A binder at this site had to cover hydrophobic side chains scattered over helices, loops and strands, while accommodating the charged and polar groups among them. The target was a DUF2284 domain-containing protein from Bacteroidales, and the binder was a nanobody. All structures and outcomes here were predicted computationally, and none was tested by experiment.

Target sequence: MEFHPCYTAEDFTASLPVSDYIARFRDVERIGNYCLACPNYGRSWGCPPFRFDVGEYFAEYTSALLVATKITPLVPNLPISDSMTLIRTERIRLEQRLLEMEHQYDGRAFTYVGSCLYCPKGTCTRTDGKPCRHPDLVRPSLEACGFDIVRTTSELFGIELKWGEEGRLPEYLTLVCGFFHNADNVIWNG

Starting nanobody: QLQLVETGGGLVKPGGSLRLSCVVSGFTLSSYSMAWVRQAPGKELEWVSSIDKDDGDTYYEDSVKGRFTISTDNAKNTLYLQMSSLKPEDTAVYYCARFDSAYTGAYFAHWGQGTQVTVSS

Structure prediction before any mutation:
Amino acid sequence: MEFHPCYTAEDFTASLPVSDYIARFRDVERIGNYCLACPNYGRSWGCPPFRFDVGEYFAEYTSALLVATKITPLVPNLPISDSMTLIRTERIRLEQRLLEMEHQYDGRAFTYVGSCLYCPKGTCTRTDGKPCRHPDLVRPSLEACGFDIVRTTSELFGIELKWGEEGRLPEYLTLVCGFFHNADNVIWNG
Amino acid sequence: QLQLVETGGGLVKPGGSLRLSCVVSGFTLSSYSMAWVRQAPGKELEWVSSIDKDDGDTYYEDSVKGRFTISTDNAKNTLYLQMSSLKPEDTAVYYCARFDSAYTGAYFAHWGQGTQVTVSS
Repeated sequence: MEFHPCYTAEDFTASLPVSDYIARFRDVERIGNYCLACPNYGRSWGCPPFRFDVGEYFAEYTSALLVATKITPLVPNLPISDSMTLIRTERIRLEQRLLEMEHQYDGRAFTYVGSCLYCPKGTCTRTDGKPCRHPDLVRPSLEACGFDIVRTTSELFGIELKWGEEGRLPEYLTLVCGFFHNADNVIWNG
Repeated sequence: QLQLVETGGGLVKPGGSLRLSCVVSGFTLSSYSMAWVRQAPGKELEWVSSIDKDDGDTYYEDSVKGRFTISTDNAKNTLYLQMSSLKPEDTAVYYCARFDSAYTGAYFAHWGQGTQVTVSS
């Protein structure tokens, strides 16, 4: 017996010059201050503070492809505790495609980092001062690099990011990922 | 309508103790990861401690480990920071923060007004 999906998912894409995206949407101080409240701050290799120069992480690229995935649960008002389970399949799909695109187009992926997909919760080697177990898979998120995702989704996709209330998930969830590159024709087939 | 109100700061001598409280309203405390963040005079904001909504695990910045304890009383919608063995370098405004990341790939934090802790002889 096959189960029907408990949600729908739709991908949206937008492309713009990296210089334009930086100028319009990057605010390292304001966005970085949100990361200070995250339990993963300084405890996950995918989260700030980074041991590499963030500006150099994307400095060589001229084009940005942004991908927003809108996830709409079929059952309304699910508890907030369901969020990571609800988004997991889409996170895996998006991260796998973006990592493939790094090789295909010689570019740089930005993934959703909220919690690491590759190690069990609470086991990140950063807490012991040891290298990441999966450096070939872990990528920073756009907002960990200082990009304003609320403005990105509203201004580039026309999607209002929704916040849950009273311990319940909002009407839909939105995952935002990125791919910076120098290729002439990048195809998102997600 | 969402509010976070810190209290319990004050002047204390080195080696002393304080308990900070953050009373929240407009949301259920246990549904969100919560943090204490501080700002010393002339310094950037610094993360102090967090409690994870999913499993209740607690985390501490290295310099406060063993001296500070974060906890919650969900019946009172109150987050606490028990501080002991206070040092002059703990002097700062302490903020309670609610972390929002469960809904999208965007991060957001709601901040309280802060409470002043001064450690001085």

Residues were numbered sequentially along each chain, without an antibody numbering scheme. In the starting model, the binder's third complementarity-determining region (CDR3) lay across much of the site, with CDR1, CDR2 and framework residues alongside. Each design was compared with the parent sequence, meaning the best one up to that point.

T104S, in CDR3, was predicted to be harmless but no help, so the parent sequence stayed. Thr104 had rested against target Leu161, Leu173 and Thr174. Serine, a methyl group smaller, lost Leu173 but formed a hydrogen bond to the backbone of Thr174. The loss and gain may have cancelled.

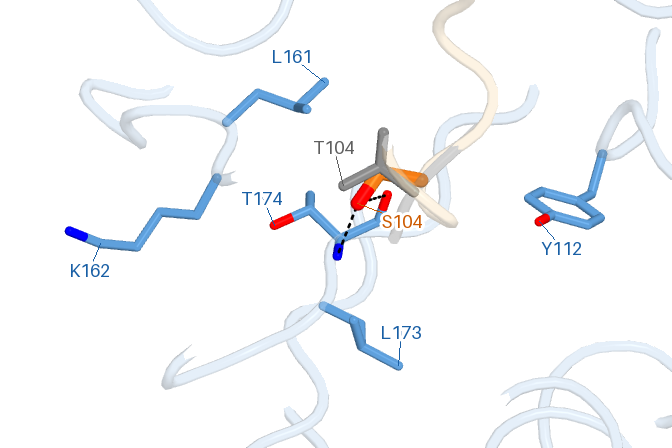
T104S, with the old side chain in gray, the new one in orange and target residues, including Leu161, Leu173 and Thr174, in blue. The close-ups each come from a single predicted structure, whose polar contacts are dashed; a bond that most other predictions lack is treated as absent in the text.

With Y107K, also in CDR3, predicted affinity was about the same, and tyrosine was retained. Lysine kept the hydrogen bond from its backbone to target Glu143 and reached target Cys38, but lost tyrosine's bond to the backbone of target Gly114. Binder Thr104 also left target Leu173. A positive charge near the glutamate may have compensated.

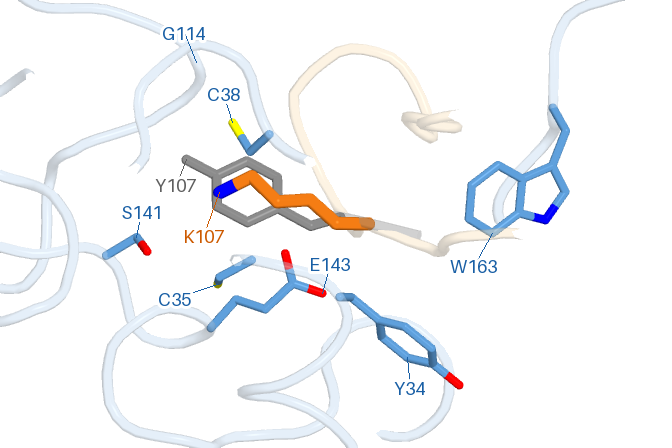
Y107K beside target Cys38, Gly114 and Glu143.

T104G was predicted to stabilize the complex greatly, and this design became the parent sequence. Threonine's packing gave way to backbone-to-backbone hydrogen bonds with target Val113 and Val176, while binder Ala102 gained contact with target Leu161. Glycine has no side chain and unusual backbone freedom, which probably let the loop approach the target strand in a way that even serine could not.

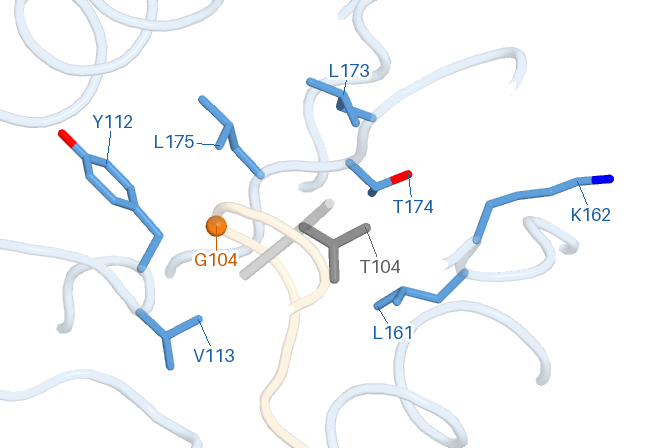
T104G among target Val113, Leu161, Leu173 and Thr174.

Predicted affinity was much lower with the CDR3 change Y103Q, which was dropped. Tyr103 had spanned target Ile80, Ser83, Leu169 and Leu173. Glutamine still touched Ile80 and hydrogen-bonded to Ser83, but reached neither leucine. The new polar bond was apparently a poor trade for an aromatic ring covering a largely hydrophobic patch.

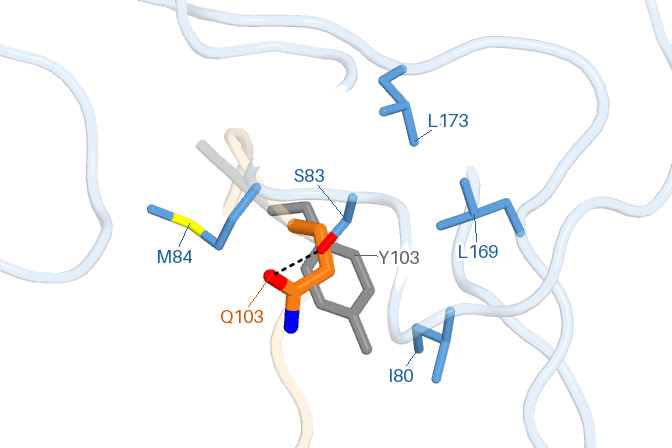
Y103Q with target Ile80, Ser83, Leu169 and Leu173.

F99R, at the start of CDR3, was predicted to impair binding severely and was not kept. Phe99 had lain against target Ala37, Cys38 and Pro39, a nonpolar stretch that probably offered little to a charged group. The arginine design could not be placed reliably, so its contacts remained unknown.

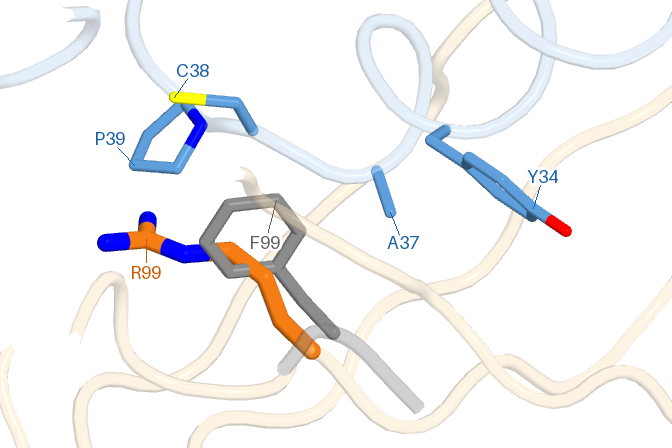
F99R near target Ala37, Cys38 and Pro39.

Y107L was predicted to be very harmful, leaving the parent sequence unchanged. Binder Tyr107 had touched target Cys38 and Val113, besides its hydrogen bonds to Gly114 and Glu143. The leucine design had no dependable binding geometry. Unlike tyrosine and lysine, leucine lacks a long reach and a polar tip, which may have mattered, although lysine was tried before Gly104 was present.

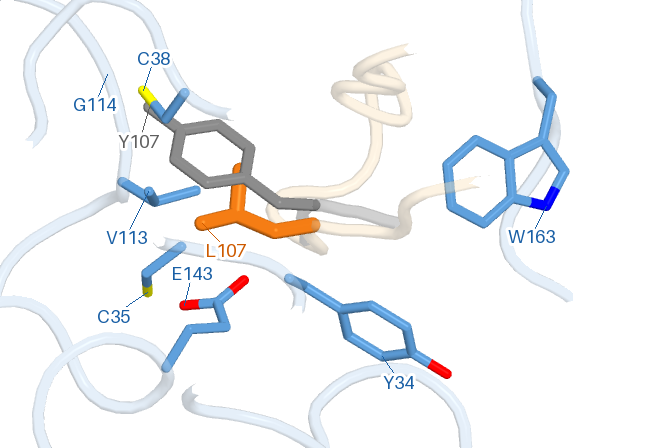
Y107L alongside target Cys38, Val113, Gly114 and Glu143.

At the neighbouring CDR3 position, A106H was predicted to destabilize the complex strongly and was discarded. The methyl group of Ala106 had sat against target Ile149. The model gave no trustworthy placement for histidine, but a plausible explanation was that its ring needed more room than this spot allowed.

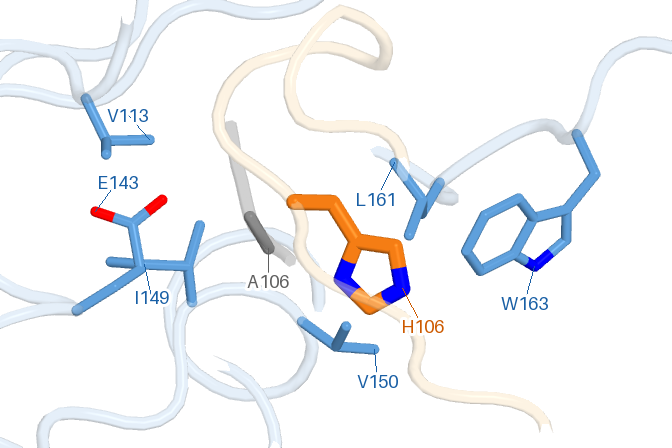
A106H amid target Glu143, Ile149 and Leu161.

F108R, in CDR3, was predicted to improve binding greatly and joined Gly104 in the parent sequence. Arginine lay against target Tyr34 and Trp163, just as phenylalanine had, so the contacts alone did not explain the gain. Its flat, positive guanidinium group can form cation–π interactions with aromatic rings while remaining partly hydrated, which may have suited this location.

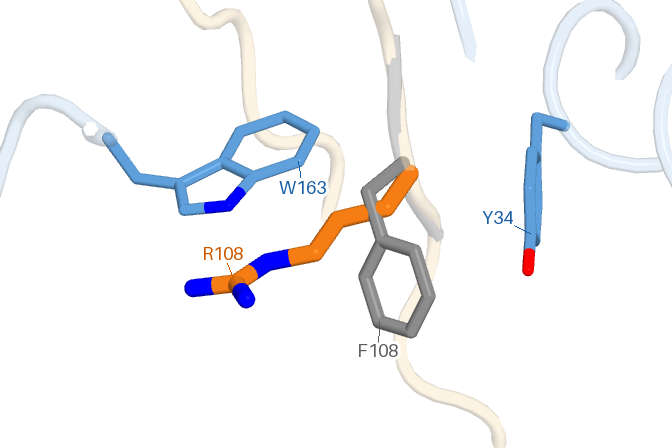
F108R with target Tyr34 and Trp163.

R108N lowered predicted affinity, so arginine stayed. Asparagine also touched target Tyr34 and Trp163, but it is shorter and neutral. Since both phenylalanine and asparagine fell behind arginine, its advantage seemed to come from reach or positive charge more than from polarity alone.

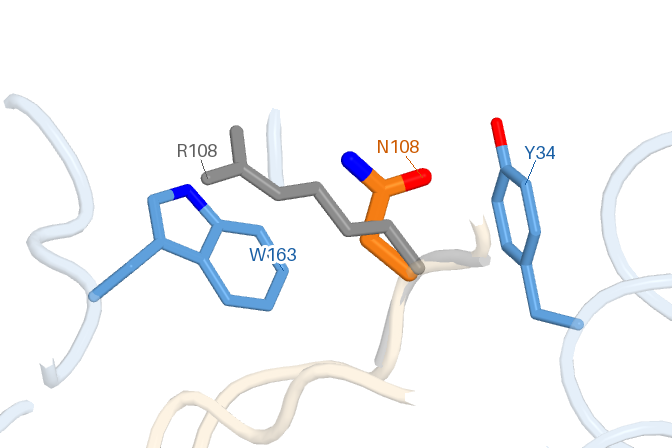
R108N beside target Tyr34 and Trp163.

The CDR1 change A35Y was predicted to be highly harmful and was set aside. Ala35 had fitted against target Ala37, whereas tyrosine met target Pro39. Binder Ser33 lost that proline, and framework Val37 and Leu45 lost target Leu36. The large ring probably wedged the surfaces apart, outweighing a new backbone hydrogen bond between binder Gly104 and target Thr174.

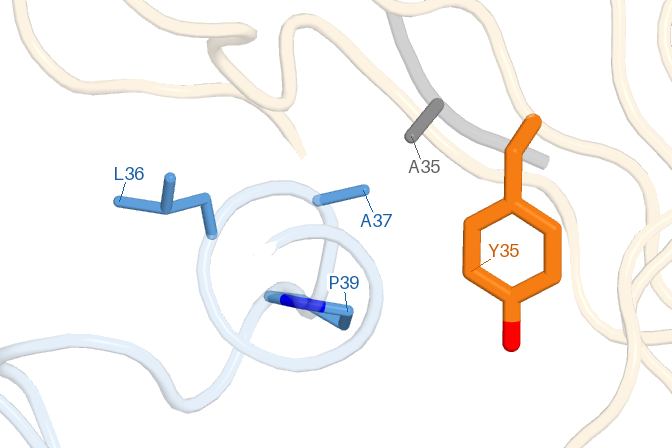
A35Y near target Leu36, Ala37 and Pro39.

F99I was predicted to impair binding, and phenylalanine remained. Isoleucine held target Ala37 but lost Cys38 and Pro39. Binder Ser33 and Asp52 also left that proline, and binder Val37 left target Leu36. Binder Tyr59 gained contact with the proline and binder Tyr32 a hydrogen bond to target Glu166, but binder Lys65 approached the like-charged target Arg43. Removing the ring seemed to unsettle the surrounding interface.

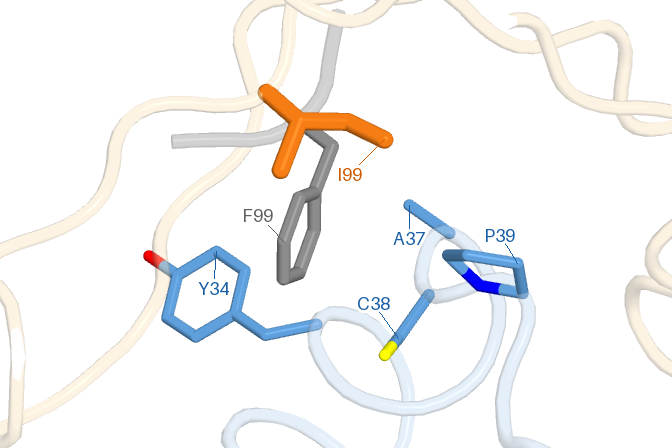
F99I alongside target Ala37, Cys38 and Pro39.

With F99V, predicted affinity was again lower, and the change was dropped. Valine reached only target Ala37, and the same contacts of binder Ser33, Val37 and Asp52 disappeared, although binder Ser101 gained a backbone hydrogen bond to target Gly164. The two branched replacements suggested that hydrophobicity was insufficient here without the breadth of a ring.

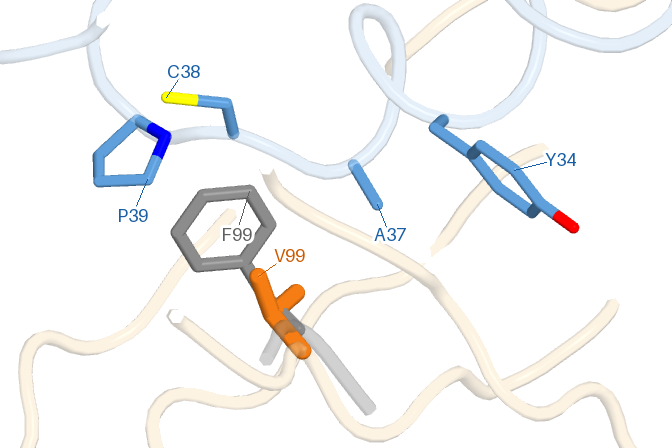
F99V with target Ala37, Cys38 and Pro39.

Y32N, in CDR1, was predicted to destabilize the complex severely and was not carried forward. Tyr32 had leaned on target Glu166 and hydrogen-bonded to its backbone, whereas asparagine made no lasting contact. Binder Thr28 and Ser31 lost that glutamate too, and binder Leu45 lost target Asn33. The tyrosine probably helped hold its neighbours against the target loop.

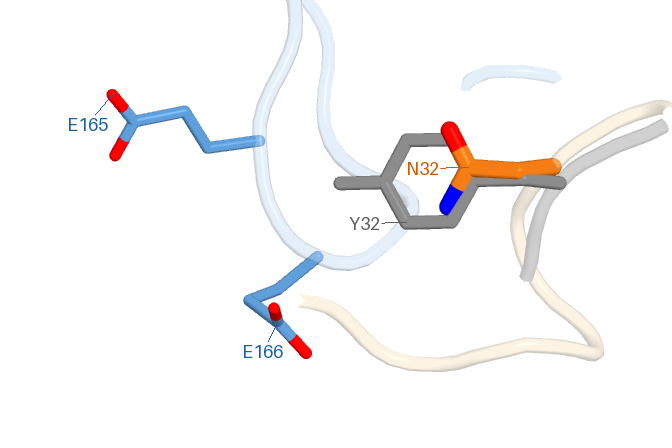
Y32N beside target Glu165 and Glu166.

A106D brought a large fall in predicted affinity, so alanine was kept. In this parent sequence, binder Ala106 nestled against target Ile149 and Leu161. The aspartate design's placement was uncertain, but burying a carboxylate among such side chains would be expected to cost hydration with little return. Like histidine, aspartate was both larger and more polar than alanine.

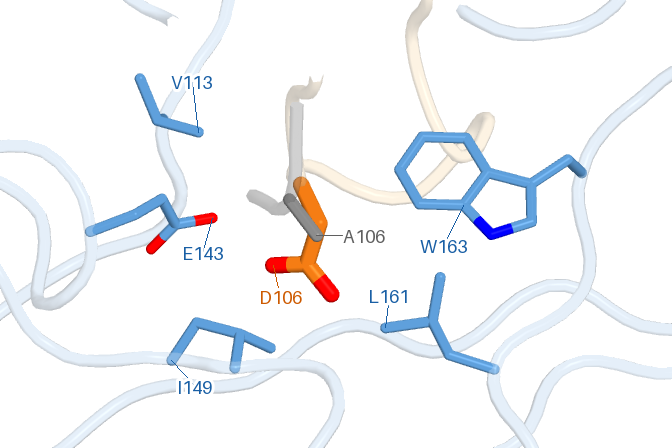
A106D among target Glu143, Ile149 and Leu161.

In CDR2, D52P was predicted to be harmful, and the parent sequence stood. Proline preserved the contact with target Pro39 but could not replace the salt bridge from Asp52 to target Lys121. Losing that charge pair was the simplest explanation, though proline might also have constrained the loop.

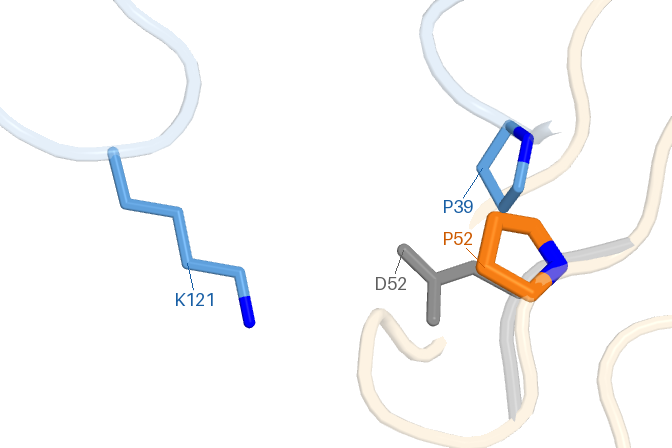
D52P with target Pro39 and Lys121.

The CDR3 change G105H was predicted to impair binding greatly and was rejected. Gly105 had only grazed target Glu143 and Ile149, while histidine pressed against target Ile149, Leu161, Thr174, Leu175 and Val176. Binder Tyr107 gained packing with target Glu143, but binder Tyr32 lost its bond to the backbone of target Glu166. The added contacts did not account for the outcome, which may have reflected crowding or backbone strain.

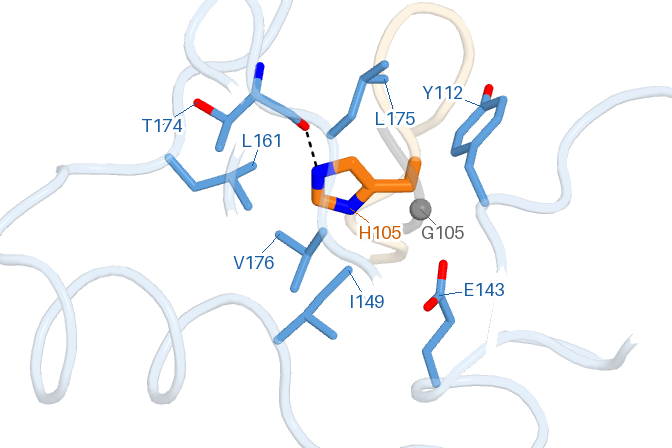
G105H amid target Ile149, Leu161, Thr174, Leu175 and Val176.

The best design overall carried T104G and F108R. Its predicted affinity was much higher than that of the starting nanobody, and its interface was modelled with confidence.

Final nanobody: QLQLVETGGGLVKPGGSLRLSCVVSGFTLSSYSMAWVRQAPGKELEWVSSIDKDDGDTYYEDSVKGRFTISTDNAKNTLYLQMSSLKPEDTAVYYCARFDSAYGGAYRAHWGQGTQVTVSS

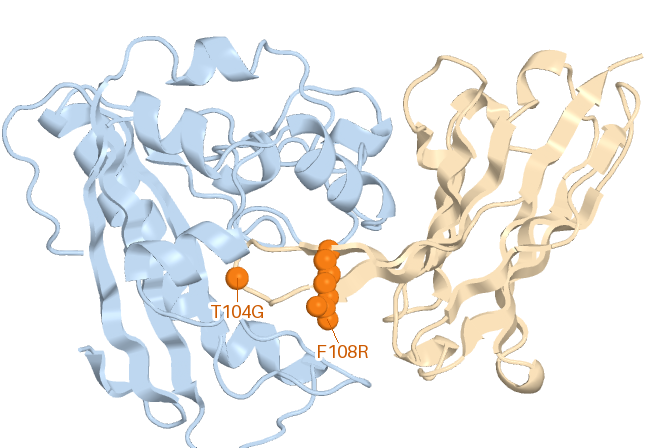
The whole final complex, with the target in pale blue, the binder in pale orange and the changes T104G and F108R marked by orange spheres.

For this target, the predictions favored a CDR3 with a compact centre and large flanking side chains. In the centre, binder Gly104 bonded to the backbone of target Val176, Gly105 added no bulk, and Ala106 offered a small nonpolar surface to target Ile149 and Leu161. On the flanks, the binder did best with aromatic Phe99 against target residues 37 to 39, aromatic Tyr103 against target Ile80 and Leu169, and long, cationic Arg108 against target Tyr34 and Trp163. Binder Tyr107 supplied hydrogen bonds, with lysine tolerated there in the starting sequence.

Outside CDR3, the predictions favored binder Tyr32 at target Glu166, a small Ala35 beside the framework's contacts with target Leu36, and an acidic Asp52 opposite target Lys121. They argued against bulk at binder positions 35, 105 and 106, arginine at 99, aspartate at 106, and smaller replacements for the rings at 32, 99, 103 and 107, even where a change brought new contacts of its own.